Minibinder mutations against a DUF2190 domain-containing protein

The site on this DUF2190 domain-containing protein from Alphaproteobacteria posed a mixed chemical problem. A binder had to cover hydrophobic side chains on its strands while accommodating charges of both signs and exposed backbone groups nearby. All structures and outcomes here were computed, so each change in binding is a prediction rather than a measurement.

Target sequence: MSIRRPNPNTLITGPNDIVDLGGGVAGASITVGAENTNVRAIAIQLKDGQGNDLAVRASVEIAVFADANGDAFVATGGSTGIAVGTDGALLTIVAKKLFRAVSEADGDIDLTWTDTGTEAAYLGVILPSGKVIISAALTNT

Starting binder: SSDRLVDKMLKFIAEMNRKFVANGGLSPEEEEEFKEEFLRYAEEMGDEEFLREVREVFENSPSLNEVFNGLFDILIAR

Structure prediction before any mutation:
């Protein structure tokens, strides 16, 4: 029998029993900071399958929703809207609404939300599984 | 370090993507400058297989959007 090593974050416990130990992104925590002159900091920490901080560079999709259930995209997407801060990188898929994000090697993504208006907005992190994790409101005053 | 260079390259791709989105594309001059500068970063990595992958993305992608995503993919795989 040859020894096979799938992803180093995957445990095979039996022929029909595979546990993902955090080889892929299985969760995220999203922290929305207080508004400071129309800007909020958004800190995203990607998580493995055991709820630990991801310790590898990884990619997720970022959506900007108009509601806390993620039923619709924002109409405008703020003034500047979502931008990358100190950690991470973004590619735009749909302007203001949908992005591909890449974390630092420690699983961190730092974004900002900038809106001079009061548009209702929520950040959704879309995991590879299709699970969507939705932030607290981004809405400015 | 190698992680810092990867981060620089990802951020450079993202910057060019923002310009592409804002301006509805890149001029031929801007596209060539992007390619040349990215290749200089890729050479700095010191990995011939990676450099070959980068060149293939530029040569084989039918659009700049596919270039942006292809370069992201190979950098994330590092």
């Amino acid at each position: 029998m040859s020894i096979r090593r799938p992803n180093p974050n995957t445990l095979i416990t039996g022929p029909n029993d595979i546990v993902d130990l955090g080889g892929g992104v299985a969760g995220a925590s999203i922290t929305v900071g207080a508004e400071n002159t129309n800007v909020r900091a958004i800190a995203i920490q990607l998580k493995d399958g055991q709820g630990n901080d991801l310790a590898v560079r990884a990619s997720v999709e970022i959506a900007v929703f108009a509601d806390a259930n993620g039923d619709a995209f924002v109409a405008t997407g703020g003034s500047t809207g979502i931008a990358v801060g100190t950690d991470g990188a973004l590619l735009t898929i749909v302007a203001k609404k949908l992005f591909r994000a890449v974390s630092e090697a420690d699983g961190d993504i730092d974004l900002t939300w900038t809106d001079t208006g009061t548009e209702a907005a929520y950040l959704g992190v879309i995991l590879p599984s299709g699970k969507v994790i939705i932030s607290a409101a981004l809405t400015n005053t | 370090s190698s992680d810092r260079l990867v981060d620089k390259m990802l951020k450079f791709i993202a910057e060019m993507n923002r310009k592409f989105v804002a301006n509805g594309g890149l001029s031929p001059e801007e596209e060539e400058e992007f390619k040349e500068e990215f290749l200089r970063y890729a050479e700095e990595m010191g990995d011939e297989e990676f450099l070959r992958e980068v060149r293939e993305v530029f040569e084989n992608s039918p659009s700049l959007n596919e270039v942006f995503n292809g370069l992201f993919d190979i950098l994330i795989a590092r």

The 78-residue binder was modelled with helices 1 and 4 against the target. Helix 1 ran from the target's Arg57 and Glu104 to its Thr92, while helix 4 covered the target's Leu91, Arg100 and Val102. Each round mutated the reference, meaning the best binder so far, and was compared with it.

Round 1. Mutating alanine 14 to glycine, phenylalanine 68 to valine and phenylalanine 72 to tyrosine was predicted to diminish binding sharply. No reliable complex emerged. Both phenylalanines had covered the target's Leu91, so shrinking one and adding a hydroxyl to the other may have spoiled that hydrophobic contact.

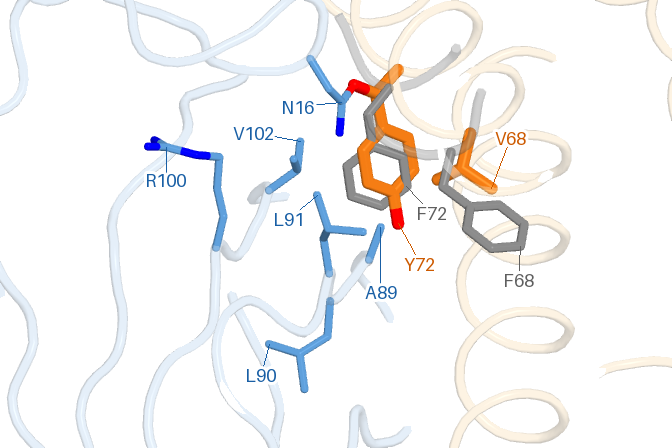
Phenylalanine 72 to tyrosine and phenylalanine 68 to valine near the target's Leu91 and Val102, with old side chains gray, new ones orange and target residues blue. Only one of the repeated predictions is pictured each time, with dashes for its possible hydrogen bonds; some don't hold up in repeat predictions, and the text doesn't count them.

Round 2. With aspartate 7 to glutamate, isoleucine 13 to serine and asparagine 17 to glutamate, the variant was far less likely to bind, by the model. Its placement was uncertain. Asn17 had hydrogen-bonded to the target's Thr92 backbone, and glutamate lacks the amide's ability to donate such a bond.

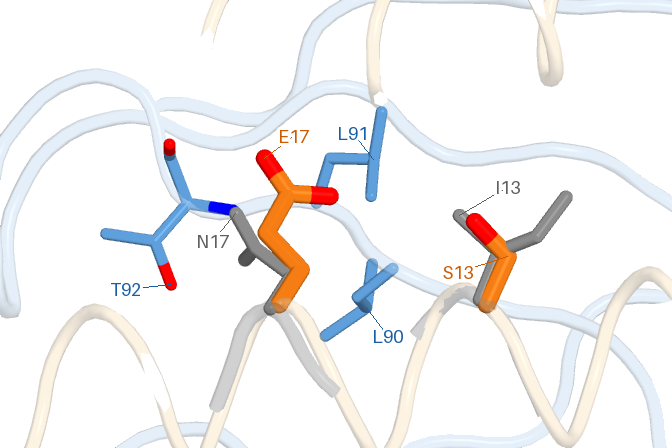
Asparagine 17 to glutamate and isoleucine 13 to serine, overlaid on the reference pose near the target's Leu91 and Thr92.

Round 3. The variant carrying asparagine 17 to glycine, asparagine 69 to aspartate and aspartate 73 to asparagine was predicted to bind much worse. The salt bridge to the target's Arg100 moved from position 73 to 69, but Gly17 lost the bond to the target's Thr92. The binder shifted, and Val6 left the target's Arg57.

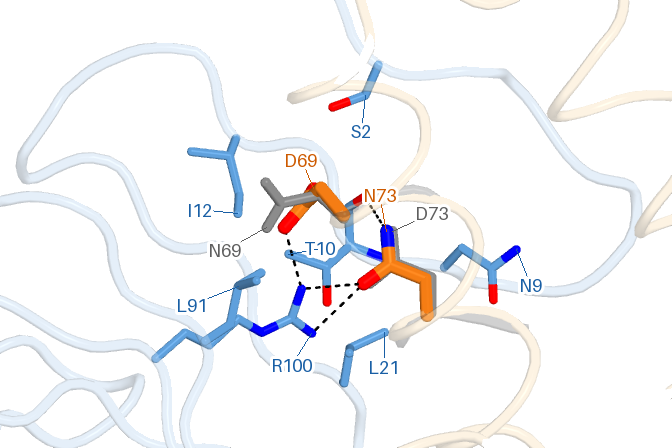
Aspartate 73 to asparagine and asparagine 69 to aspartate, in the variant's pose near the target's Leu21 and Arg100.

Round 4. Lysine 11 to valine with valine 21 to leucine was predicted to diminish binding greatly. The model could not place this variant with confidence. Lys11 had reached the target's Thr86 backbone and Glu104, polar partners that valine cannot satisfy, while Val21 had rested against the target's Thr92.

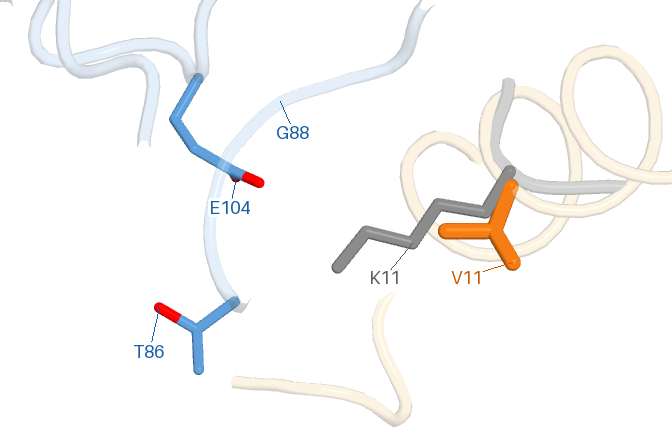
Lysine 11 to valine, overlaid on the reference pose near the target's Thr86 and Glu104.

Round 5. Combining leucine 10 to arginine, alanine 14 to leucine and phenylalanine 72 to tryptophan made binding far less likely, by the model. No dependable pose remained. Larger side chains may have crowded the target's strand from Ala89 to Leu91, and Arg10 may have been repelled by the target's Arg57.

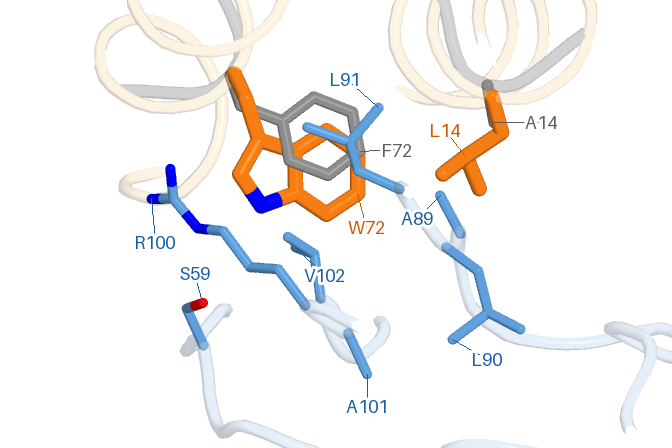
Phenylalanine 72 to tryptophan and alanine 14 to leucine, overlaid on the reference pose near the target's Ala89 and Leu91.

Round 6. Valine 6 to leucine, arginine 18 to glutamine and phenylalanine 72 to methionine left predicted binding about unchanged, and were not retained. Leu6 still met the target's Arg57, and position 18 stayed outside the interface. Met72 gave up the target's Ala89 and Arg100 but kept Leu91 and Val102, suggesting that a flexible hydrophobic chain could replace the ring.

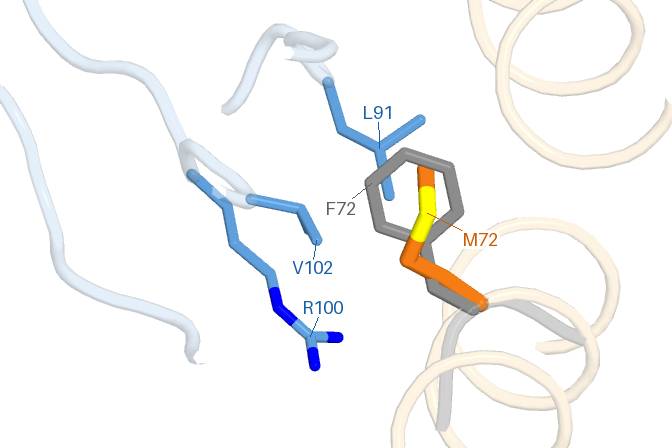
Phenylalanine 72 to methionine, in the variant's pose near the target's Leu91, Arg100 and Val102.

Round 7. After aspartate 7 to tyrosine, leucine 10 to histidine and isoleucine 76 to methionine, the design was predicted to bind much worse. Tyr7 exchanged a salt bridge with the target's Arg57 for hydrogen bonds to its Gly88 and Glu104. His10 moved from Arg57 to the target's Val102, and Met76 added the target's Ala58 and Ser59. These new contacts did not explain the decline, though lost charge pairing may have contributed.

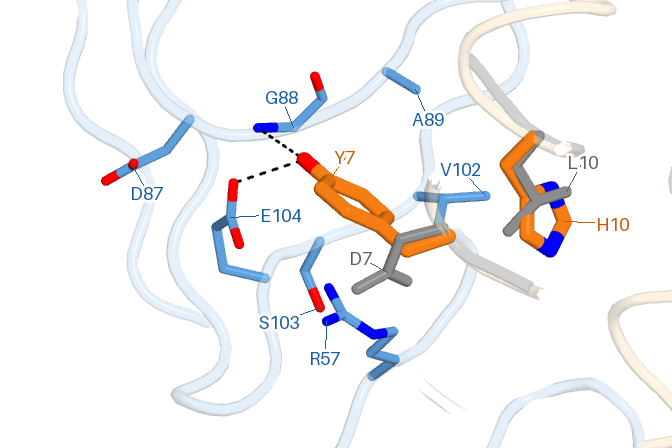
Aspartate 7 to tyrosine and leucine 10 to histidine, in the variant's pose near the target's Arg57, Val102 and Glu104.

Round 8. Aspartate 7 to asparagine plus aspartate 73 to tryptophan was predicted to diminish binding severely. The pose became unreliable. The aspartates had paired with the target's Arg57 and Arg100, respectively, and neither replacement carried a charge. Their separate effects were unresolved.

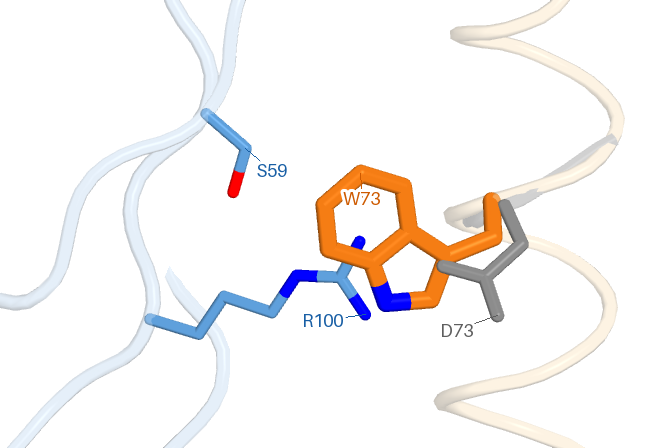
Aspartate 73 to tryptophan, overlaid on the reference pose near the target's Ser59 and Arg100.

Round 9. A variant with aspartate 7 to methionine, isoleucine 13 to leucine and asparagine 17 to leucine was much less likely to bind, by the model. It found no convincing position. Hydrophobic side chains could not reproduce the polar bonds from Asp7 to the target's Arg57 or from Asn17 to its Thr92 backbone.

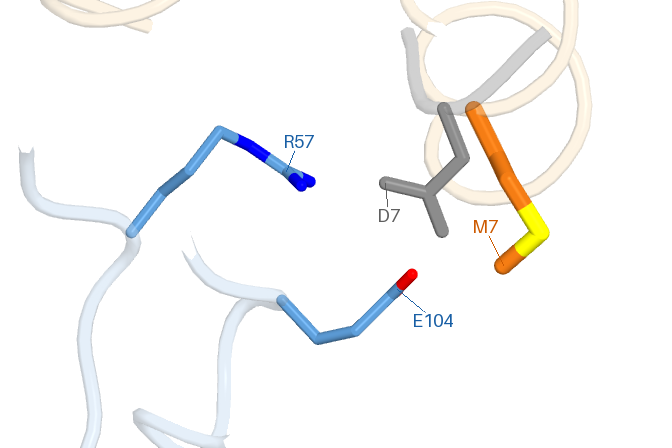
Aspartate 7 to methionine, overlaid on the reference pose near the target's Arg57 and Glu104.

Round 10. Changing phenylalanine 68 to leucine and phenylalanine 72 to leucine gave a design predicted to bind worse. Leu68 no longer reached the target's Leu91, and Leu72 lost the target's Ala89. Ile13 moved against Leu91, but apparently did not make up for the missing rings.

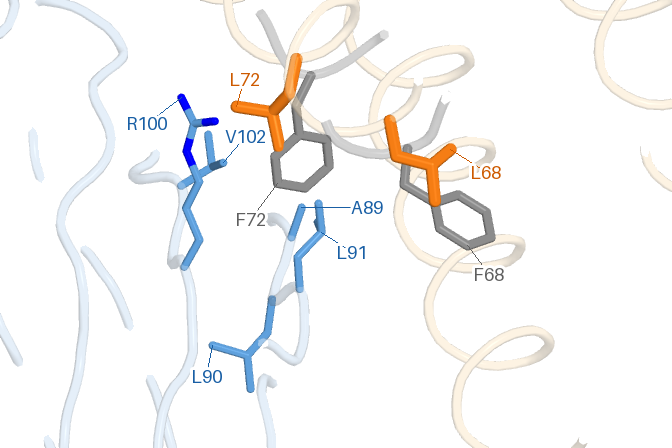
Phenylalanines 72 and 68 to leucine, near the target's Ala89, Leu91 and Val102.

Round 11. Aspartate 7 to serine, leucine 10 to isoleucine and phenylalanine 72 to arginine were together predicted to diminish binding steeply. No trustworthy complex resulted. Arg72 would have brought a positive charge onto the hydrophobic patch beside the target's Arg100, a plausible liability.

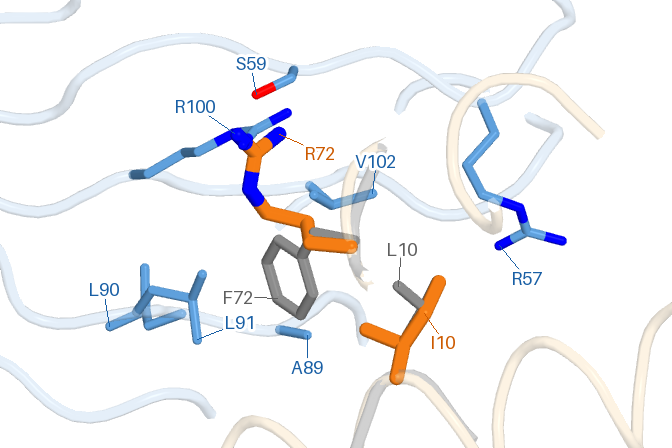
Phenylalanine 72 to arginine and leucine 10 to isoleucine, overlaid on the reference pose near the target's Arg57, Leu91 and Arg100.

Round 12. Valine 6 to isoleucine with leucine 10 to alanine was predicted to boost binding, and the variant became the reference. Ile6 stayed against the target's Arg57, whereas Ala10 left it and only grazed the target's Ala89 and Val102. Lys11 lost its salt bridge to the target's Glu104 but bonded to the Gly88 backbone, and the backbone of binder Asn69 engaged the target's Arg100. Less bulk at position 10 may have let the helices settle more favorably.

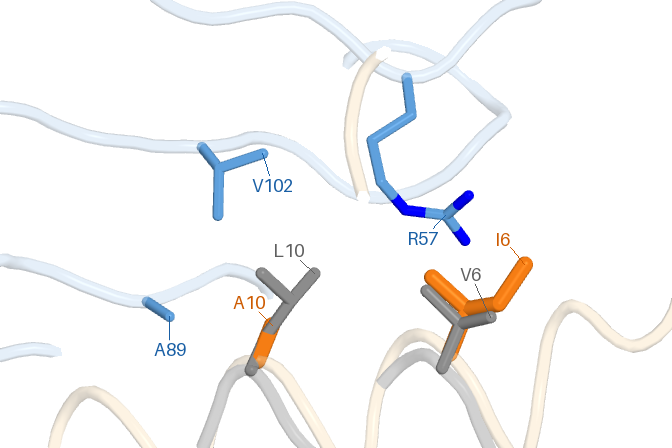
Leucine 10 to alanine and valine 6 to isoleucine, near the target's Arg57, Ala89 and Val102.

Round 13. With isoleucine 6 to methionine and asparagine 17 to alanine, the design was predicted to bind far worse. Its pose could not be established. Ala17 could not hydrogen-bond through its side chain to the target's Thr92. Every replacement of Asn17 had accompanied a large decline, although none was tested alone.

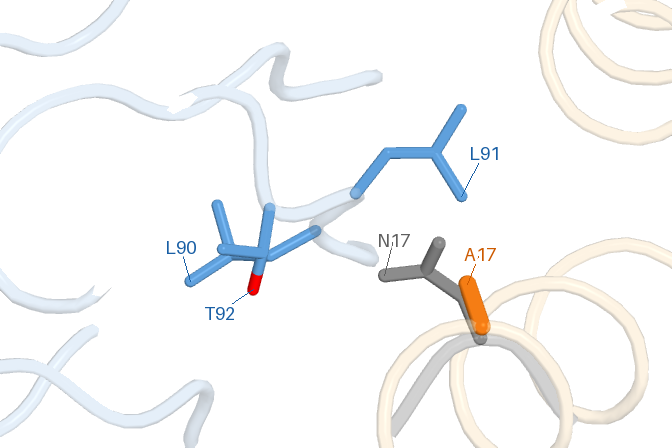
Asparagine 17 to alanine, overlaid on the reference pose near the target's Leu91 and Thr92.

Round 14. Aspartate 3 to glutamate and isoleucine 6 to leucine made binding less likely, by the model. Both positions kept their contacts with the target's Arg57, Glu3 added a backbone hydrogen bond there, and Lys11 regained the target's Glu104. The contacts offered no explanation for the decline.

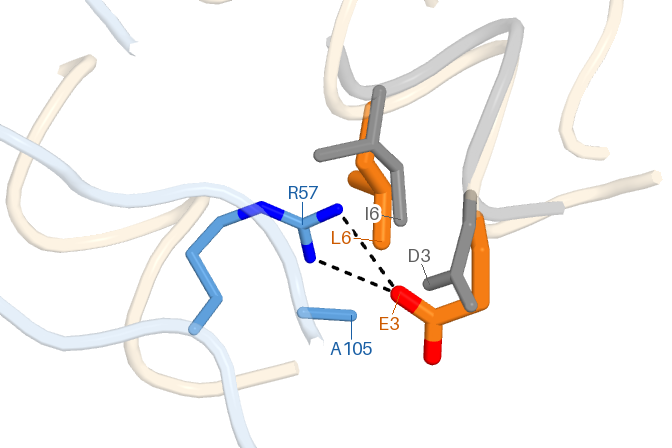
Aspartate 3 to glutamate and isoleucine 6 to leucine, near the target's Arg57 and Ala105.

Round 15. Introducing lysine 11 to proline, alanine 14 to glutamate and phenylalanine 68 to lysine was predicted to diminish binding drastically. The model gave no credible arrangement. Proline removed the amine that had bonded to the target's Thr86 and Gly88 and may have distorted helix 1. The other mutations put charges where the binder had faced the target's hydrophobic Ala89 and Leu91.

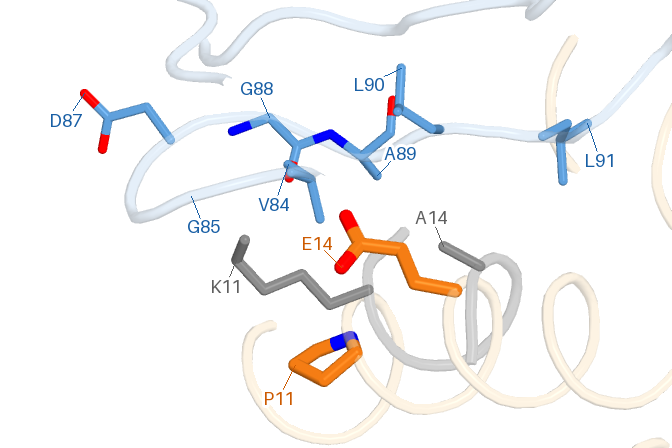
Lysine 11 to proline and alanine 14 to glutamate, overlaid on the reference pose near the target's Gly88, Ala89 and Leu91.

Round 16. The variant with asparagine 69 to histidine and isoleucine 76 to valine was predicted to bind better and replaced the reference. His69 preserved the hydrogen bonds to the target's Arg100 and also lay against that residue and Leu91, so its ring may have supplied both polarity and packing. Val76 kept the target's Val102 and exchanged Ser59 for Ala58.

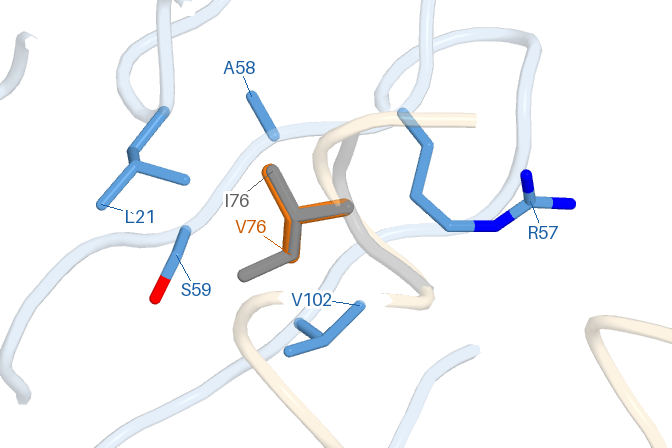
Isoleucine 76 to valine, in the variant's pose near the target's Ala58, Ser59 and Val102.

Round 17. Aspartate 7 to asparagine, alanine 14 to serine and phenylalanine 38 to methionine made the design more likely to bind, by the model, and all were carried forward. Asp7 had paired with the target's Arg57 but sat near the like-charged Glu104; neutral Asn7 hydrogen-bonded to both. Ser14 added a bond to the target's Leu90 backbone, Lys11 reached the target's Gly85 backbone, and position 38 stayed away from the interface. Asn7 had also appeared in round 8, so that decline may have reflected Trp73 or the earlier background.

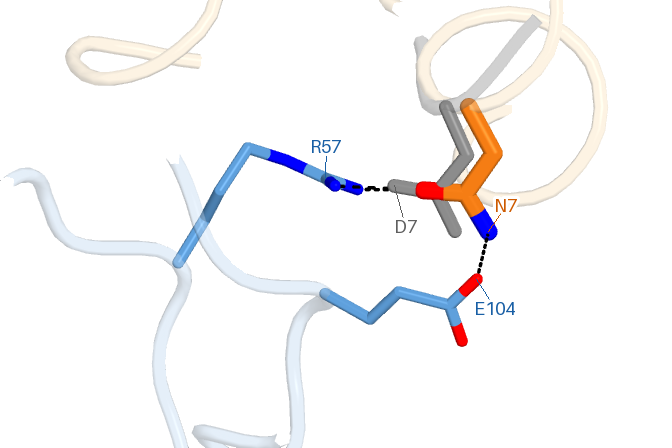
Aspartate 7 to asparagine, near the target's Arg57 and Glu104.

Round 18. Asparagine 7 to glutamine, lysine 11 to leucine and alanine 77 to serine were predicted to diminish binding, and the reference stood. Gln7 kept the target's Glu104 but traded Arg57 for the Thr86 backbone. Leu11 touched the target's Val84, which probably did not compensate for lysine's lost hydrogen bonds to the adjoining loop. Ser77 made no lasting contact.

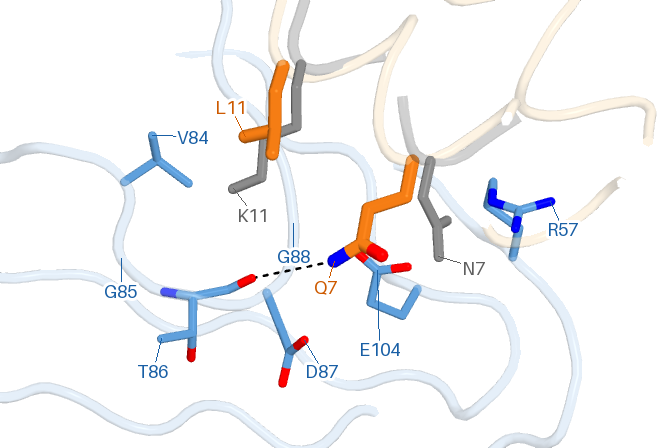
Lysine 11 to leucine and asparagine 7 to glutamine, near the target's Val84, Thr86 and Glu104.

The best design came from round 17 and included the mutations of rounds 12 and 16. It was predicted to bind far better than the starting binder, with a confidently modelled interface.

Final binder: SSDRLINKMAKFISEMNRKFVANGGLSPEEEEEFKEEMLRYAEEMGDEEFLREVREVFENSPSLNEVFHGLFDILVAR

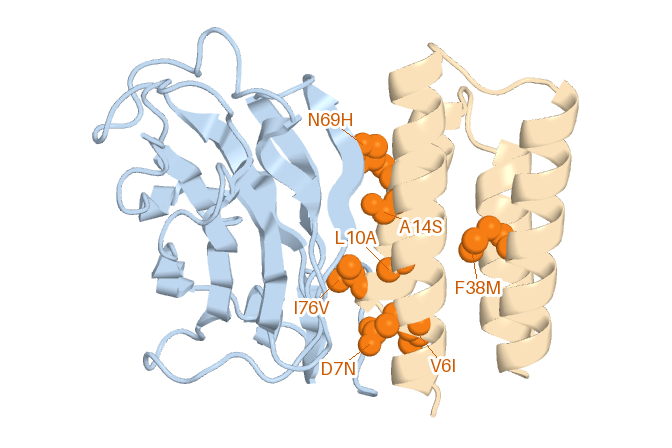
The final complex, with the target pale blue, the binder pale orange and side chains that differ from the start as orange spheres.

Because mutations came in groups, individual preferences remained inferences. On helix 4, the predictions favored hydrophobic cover of the target's Leu91 and Val102 by Phe68, Phe72 and Val76, with methionine apparently tolerated at 72. His69 and Asp73 supplied polar partners for the target's Arg100. On helix 1, they favored Asp3 and Ile6 at the target's Arg57, a neutral amide at 7 between Arg57 and Glu104, and small side chains at 10 and 14. Lys11, Ser14 and Asn17 bonded to the target's backbone from Gly85 to Thr92, with Val21 resting against Thr92. The predictions disfavored replacing Lys11 or Asn17, placing charge on the hydrophobic patch, shrinking Phe68, and adding bulk at 14 or 73.